# Side-chain recognition between a helical minibinder and a DUF6879 protein

The target, a DUF6879 domain-containing protein from Actinomycetes: MRSAQRSAHHLEMRDAYDLDADYREWSEGNLFDPSERWPWWIELVSSTVARGVAVQRARIVSEPLSSYTRYEYELTGGHNVKAGEDVRWLPRRQSSDLALPGNDFWLFDGVTVLFNHFAGDGTMTGEELVTDQSVVGLCSSAFSAVWERAIPHQEYRPA

The starting minibinder, 90 residues long: MSERDRLMRAAVELALAALEELLRRRPDVNPTAYFVLAQLLIKSLKPYDAPPGSPPARQRARRVKALRQFAAQYGDEEFRRRIEEALSRQ

Computed backbone of the complex, before any changes:
């Protein structure tokens, strides 16, 4: 009877993040198996899901996809989904009427926000832990609104 | 394999070992909190090479602060001692 009482919700809103060596390898046509490249994430998430935590990831993206979000899209099945995440995509033009916070975040159990901050070039510059109820409420409402209209990964067919 | 890759793998192994020890002592720990601790700890132990006061050093400091806040509420004394030891080796 107890459904997703424990949750880890992640909202991602950028078209590019760190253009690191793994991304560059992929962009040059050197494909790799993400489950072999980052096994620790798969082990961590799968054990988390097995312990009853709903791990959900919503990605707001601009279409046509940037090279970086194409990279993420191509790897999502063999990585995030294989790990046990529920992943959905929302084209940015379908979010115009949503009230969204300014930064990417994780929302844990509906009560704790961990914001991810980025420089203009996509490199991460920090994390910020927030429990202020008004900020948490904004993030919770935003994630729910995005999630309700976002497209499950298996059904998303970007051009 | 580069030296950076080797150091990153060592950081992940150290973090996961500390977290498994915590789970063995506290199998009832909130699994969402465990997930947060794992993310913050692994990211805090990633190799970095930056002068004090630089943007990367400040980023790490903010991450370590978040880790300590979470470990204070959801870890135990032994876990907190273990992460402080790991952080001091950098």
């Amino acid at each position: 009877m107890r459904s997703a009482q424990r949750s880890a919700h992640h909202l991602e809103m950028r078209d590019a993040y760190d253009l690191d060596a793994d991304y560059r390898e992929w962009s040059e046509g050197n494909l790799f198996d993400p489950s072999e490249r980052w096994p620790w994430w798969i082990e961590l998430v799968s054990s988390t899901v097995a312990r009853g935590v709903a791990v959900q990831r919503a990605r707001i993206v601009s279409e046509p996809l940037s090279s970086y979000t194409r990279y993420e899209y191509e790897l999502t099945g063999g990585h995030n989904v294989k790990a046990g995440e529920d992943v959905r995509w929302l084209p940015r033009r379908q979010s115009s009427d949503l009230a969204l916070p300014g930064n990417d975040f994780w929302l844990f159990d509906g009560v704790t926000v961990l914001f991810n901050h980025f420089a203009g070039d996509g490199t991460m510059t920090g994390e910020e832990l927030v429990t202020d109820q008004s900020v948490v409420g904004l993030c919770s409402s935003a994630f729910s609104a995005v999630w309700e209209r976002a497209i499950p990964h298996q059904e998303y067919r970007p051009a | 394999m580069s030296e950076r890759d080797r150091l990153m793998r060592a950081a992940v192994e150290l973090a996961l070992a500390a977290l498994e020890e915590l789970l063995r002592r506290r199998p009832d720990v909130n699994p969402t909190a465990y997930f947060v601790l794992a993310q913050l700890l692994i990211k805090s132990l990633k190799p970095y090479d930056a002068p004090p006061g630089s943007p990367p050093a400040r980023q790490r400091a903010r991450r370590v602060k978040a880790l300590r806040q979470f470990a204070a509420q959801y870890g135990d004394e032994e876990f907190r001692r273990r992460i402080e030891e790991a952080l001091s080796r950098q």

The site combined a target helix, bearing Trp40, Trp41, Leu44 and Thr48, with strands bearing Trp106, Phe108 and Leu114. The binder's second helix lay against this largely nonpolar surface, while its third followed the target strand from Thr125 to Leu129. The target's Arg51, Asp109 and Glu127 provided polar contacts.

All structures and changes in binding were computed rather than measured in the laboratory. Each design was made from, and compared with, the baseline: the best design so far, initially the starting sequence.

## The second helix and the Glu127 salt bridge

The first design carried Val36Phe/Arg63Met. Binder Val36 had rested against target Phe108, and binder Arg63 had formed a salt bridge with target Glu127. Predicted affinity was far lower, and the binder could not be placed with confidence. Crowding by the new ring or loss of the charge pair could have been responsible.

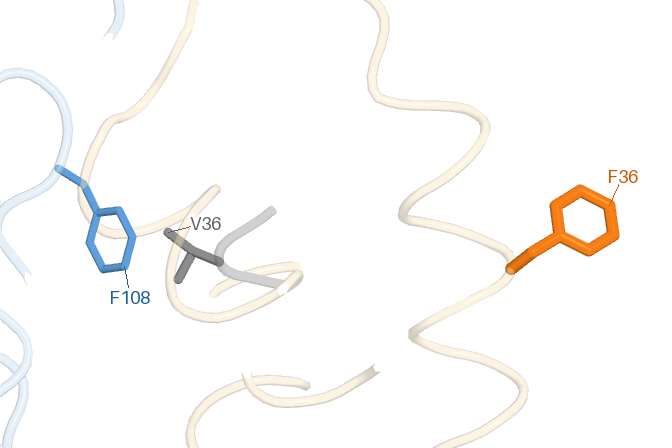
Val36Phe beside target Phe108, overlaid on the baseline pose, with the old side chain gray, the new one orange and the target blue. Each close-up shows one of several predicted models, with close polar atoms joined by dashes; the text counts only contacts that most of the models share.

Pro31Asp/Thr32Tyr altered the start of the second helix. The proline had touched target Arg51 and Val53, while the threonine had met target Phe108 and hydrogen-bonded to Asp109. Computed binding went down sharply, leaving no reliable pose. A charge in place of a rigid nonpolar ring, or a bulky group in a small residue's space, may have spoiled the fit.

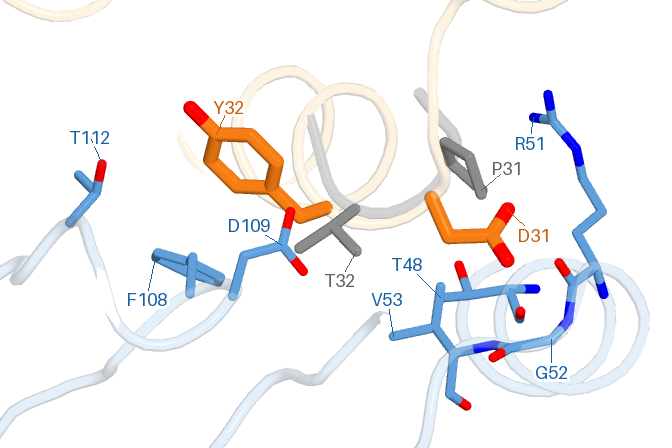
Pro31Asp/Thr32Tyr overlaid on the baseline pose, among target residues including Arg51, Val53, Phe108 and Asp109.

Arg63Tyr changed only the binder's salt-bridge partner for target Glu127. The modelled interface deteriorated severely, and no dependable arrangement of the chains emerged. Tyrosine can donate a hydrogen bond but carries no positive charge, which suggested that the ion pair mattered.

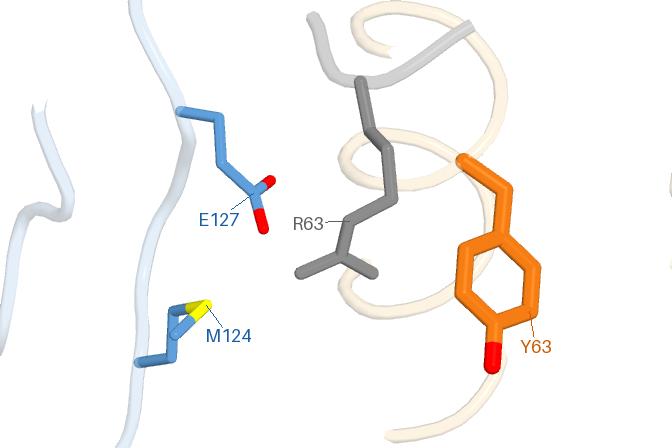
Arg63Tyr overlaid on the baseline pose, with target Met124 and Glu127.

Phe35His replaced a binder ring enclosed by target Ala8, Trp41, Leu44, Val45, Thr48, Trp106 and Phe108. Predicted affinity was much lower, and the binder's position became uncertain. Although aromatic, histidine is smaller and more polar than phenylalanine; burying its nitrogens in this pocket probably cost hydration with little in return.

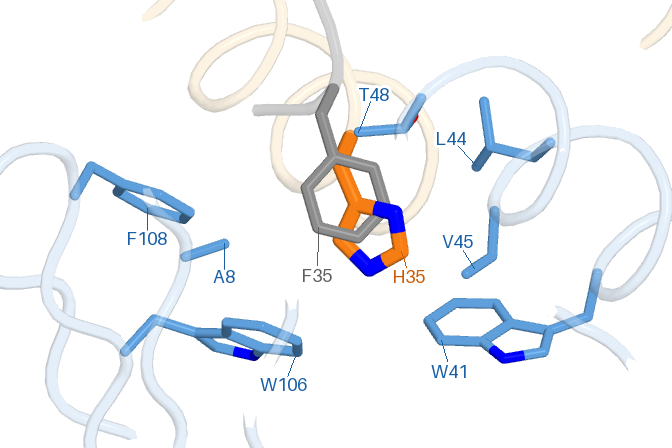
Phe35His among target Ala8, Trp41, Leu44, Val45, Thr48, Trp106 and Phe108.

## Around the nonpolar pocket

In Leu40Tyr/Gln59Lys, the original leucine had contacted target Leu114, and the glutamine had lain along target Thr125 and Gly126. Computed binding went down. The tyrosine kept the Leu114 contact and hydrogen-bonded to target Glu127, and the lysine formed a salt bridge with target Asp18. Some packing was gained elsewhere, but binder Val29 and Asn30 lost their hydrogen bonds to target Arg51 and Asp109, and binder Phe35 lost touch with target Val45. The new interactions may have come at the expense of the existing fit.

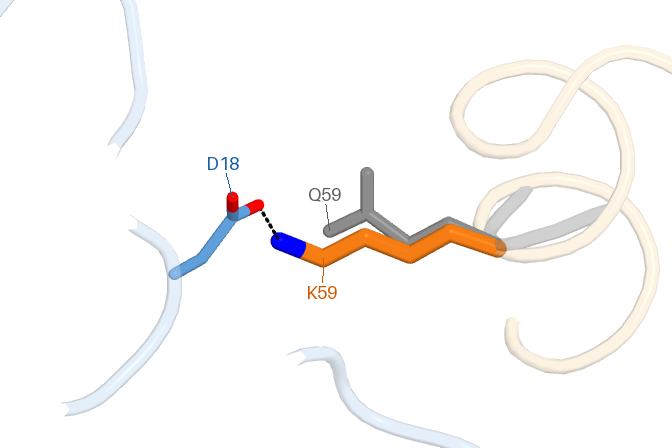
Gln59Lys and target Asp18, with the earlier binder superimposed on the new pose.

Leu16Ile changed a residue of the binder's first helix that only grazed target Trp40. The result was a far lower predicted affinity, with no trustworthy pose. So faint a contact did not explain the loss, though isoleucine's branch near the backbone might have disturbed the binder's own helical packing.

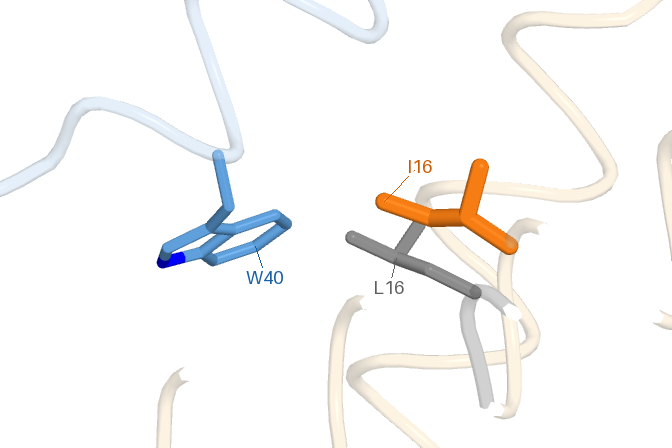
Leu16Ile overlaid on the baseline pose, near target Trp40.

Thr32Ile/Ala66Asp removed the threonine that met target Phe108 and Asp109, together with an alanine that brushed target Leu129. The modelled interface deteriorated greatly. Isoleucine retained the Phe108 contact without the hydrogen bond to Asp109, and the new aspartate found no lasting partner. Binder Asn30 and Gln39 also lost their packing against target Arg6 and Trp106, respectively. Either the missing hydroxyl or a charge beside a nonpolar surface could have been the cause.

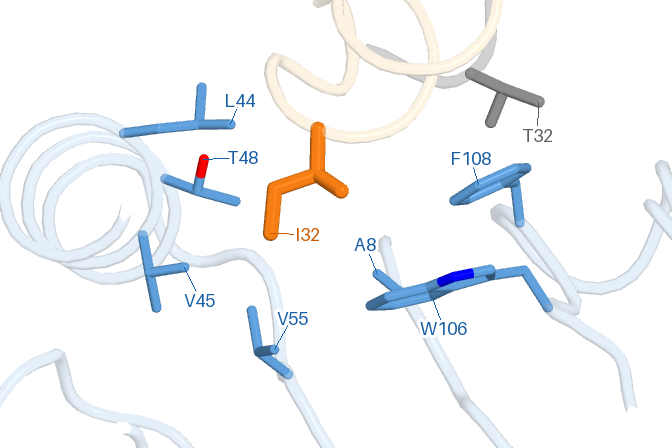
Thr32Ile among target residues including Leu44, Thr48, Trp106 and Phe108, with the earlier binder superimposed on the new pose.

## Beside target Trp41 and Trp106

Gln39Met exchanged a binder glutamine that lay against target Trp41 and Trp106 and hydrogen-bonded to the latter. Predicted affinity was higher, and this design became the baseline. Methionine touched both rings without the hydrogen bond, and the backbone bond from binder Val29 to target Arg51 also disappeared. A flexible nonpolar chain of similar length probably suited the tryptophans better, since an amide must shed water to lie between them.

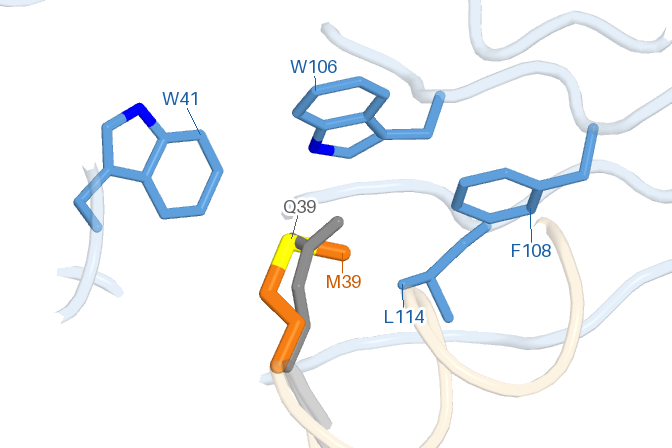
Gln39Met with target Trp41, Trp106, Phe108 and Leu114.

Met39Asn then replaced that methionine, still against both tryptophans, with a short amide. Computed binding went down steeply. Asparagine made only glancing contact with target Trp41 and Leu44. Taken together, the residues tried here suggested a need for both reach and nonpolar character: glutamine offered the first, methionine both and asparagine neither.

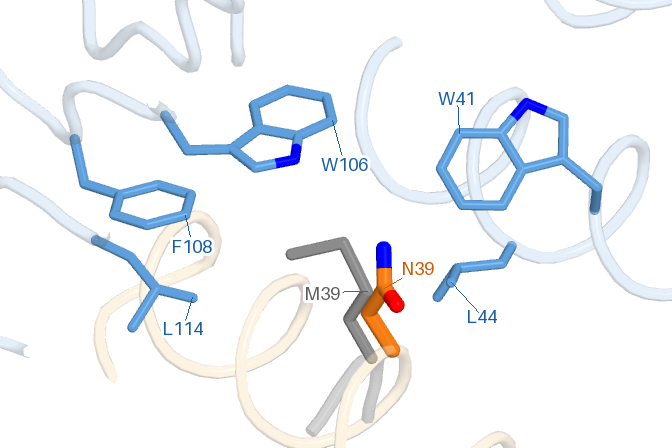
Met39Asn with target Trp41, Leu44, Trp106, Phe108 and Leu114.

## The third helix and the target strand

Arg62Val shortened a binder side chain that, in this baseline, only skimmed target Thr125 and Glu127. The modelled interface deteriorated. Valine nevertheless settled against target Gly126 and Glu127, so the contacts offered no clear explanation. Its poor helix-forming tendency may have outweighed the closer packing.

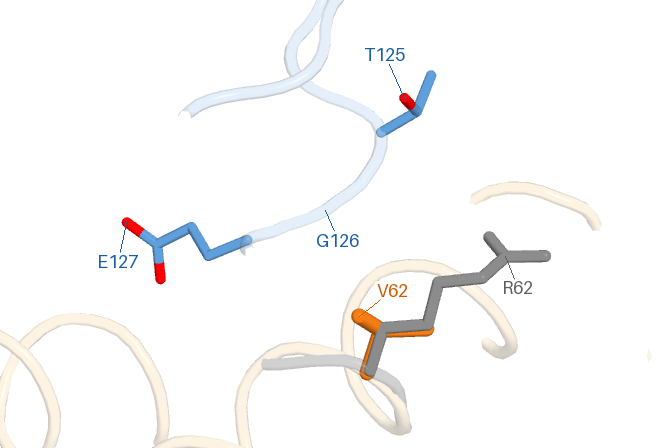
Arg62Val beside target Thr125, Gly126 and Glu127.

Phe70Gln put an amide in place of the binder ring that leaned on target Leu129. Predicted affinity proved far lower. The glutamine made no persistent target contact, and the binder shifted, bringing its Leu23 against target Arg51 and its Tyr34 against target Leu44. The ring had probably helped to hold the third helix in register.

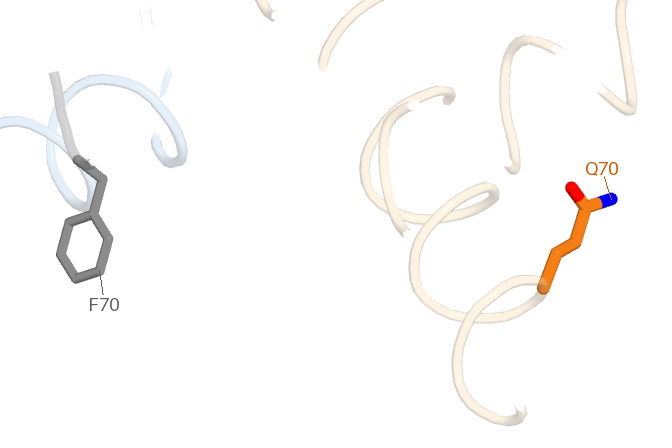
Phe70Gln, with the earlier binder superimposed on the new pose and no target residue near enough to draw.

Arg63Tyr was tried again, now alongside the inherited Met39, once more removing the arginine paired with target Glu127. Computed binding went down by a wide margin. This time a pose could be examined: tyrosine lay against target Met124 and Glu127 without a salt bridge. Binder Arg62 took over from Gln59 in packing against target Thr125, and binder Asn30 and Pro31 lost interactions with target Arg6. Packing apparently could not substitute for complementary charge.

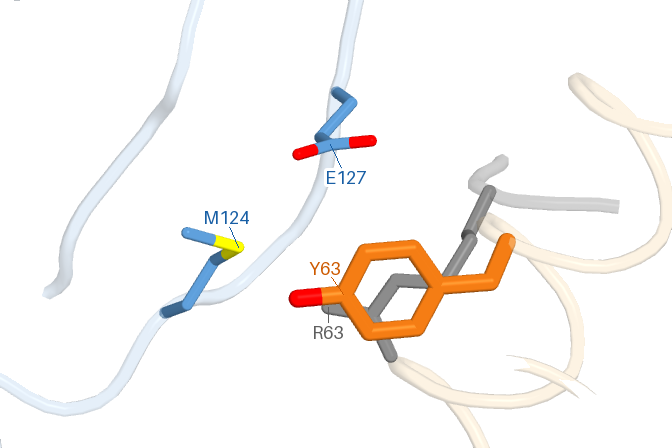
Arg63Tyr beside target Met124 and Glu127.

## The rim of the site

Asn30Ser/Ala38Arg changed a loop asparagine that hydrogen-bonded to target Arg6 and Asp109, and an alanine seated against target Leu44. A large deterioration of the modelled interface followed. Serine scarcely reached Asp109; arginine maintained contact with Leu44, but binder Val12 parted from target Trp40. The shortened polar side chain, the bulky charge near a nonpolar patch, or both may have been at fault.

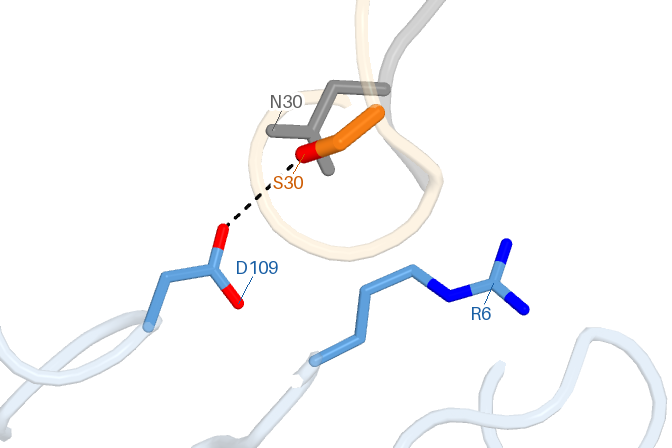
Asn30Ser with target Arg6 and Asp109.

Leu19Ala/Arg62Gln involved a first-helix leucine with no consistent target contact and the arginine that skimmed target Thr125 and Glu127. Computed binding went up, and both mutations joined Gln39Met in the baseline. The glutamine rested on target Gly126, while the alanine still made no stable contact. Binder Leu16 now met target Leu44 as binder Ala38 left it, binder Thr32 reached target Val53, and binder Asn30 traded target Arg6 for a hydrogen bond to the backbone of target Gln5. Glutamine suits a helix better than the valine tried earlier, and the smaller residue at 19 may have let the helices resettle, but neither mutation could be credited alone.

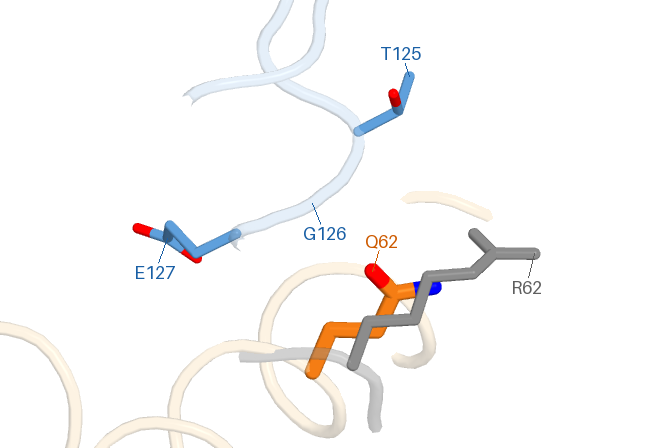
Arg62Gln beside target Thr125, Gly126 and Glu127.

Tyr34Phe/Gln59Arg altered a ring lying across target Ser47, Thr48 and Arg51, and a glutamine that touched target Met124 and Thr125 and hydrogen-bonded to Glu127. Predicted affinity was essentially unchanged, so the baseline was retained. Phenylalanine preserved the ring's contacts, and arginine kept the glutamine's packing but hydrogen-bonded to the backbone of target Met124 instead. The hydroxyl seemed dispensable and the hydrogen bonds interchangeable, although opposing effects could have cancelled.

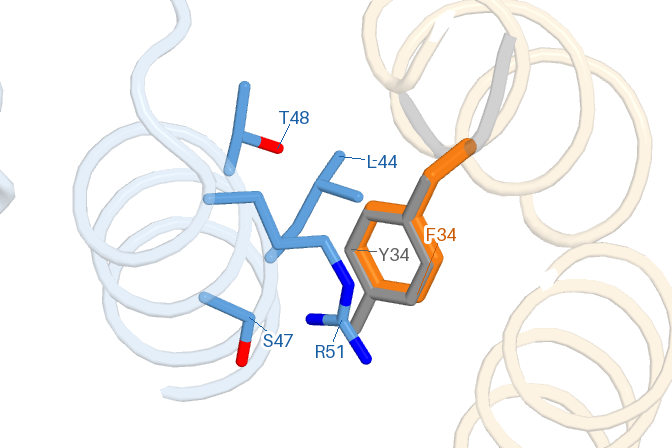
Tyr34Phe with target Leu44, Ser47, Thr48 and Arg51.

## The interface as a whole

The best design carried Leu19Ala/Gln39Met/Arg62Gln. Its predicted affinity was far higher than that of the starting binder, and its interface was modelled with confidence.

Its sequence: MSERDRLMRAAVELALAAAEELLRRRPDVNPTAYFVLAMLLIKSLKPYDAPPGSPPARQRAQRVKALRQFAAQYGDEEFRRRIEEALSRQ

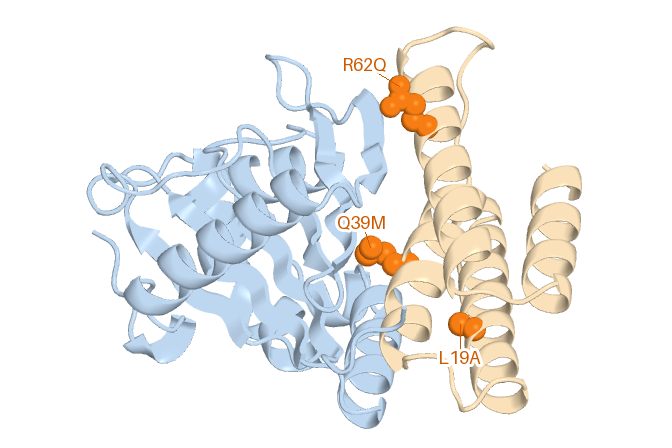
The final complex, with the target pale blue, the binder pale orange and the side chains of Leu19Ala/Gln39Met/Arg62Gln as orange spheres.

The predictions favored a nonpolar center on the binder: phenylalanine at 35 in the pocket lined by target Trp41, Leu44, Trp106 and Phe108, and a long, flexible methionine at 39 against the tryptophans. On the third helix they favored a positively charged arginine at 63 opposite target Glu127, and a large nonpolar ring at 70, which in the best design touched target Phe108, Thr112, Leu114 and Leu129.

Less certainly, because the evidence came from paired mutations, they favored keeping binder Asn30 and Thr32 as hydrogen-bond partners for target Asp109, compact residues at binder positions 31, 36, 38 and 66, and binder Gln62 together with Ala19. They disfavored the polar replacements tried at binder positions 35, 39 and 70, loss of the charge at 63, and side chains branched near the backbone at 16 and 62.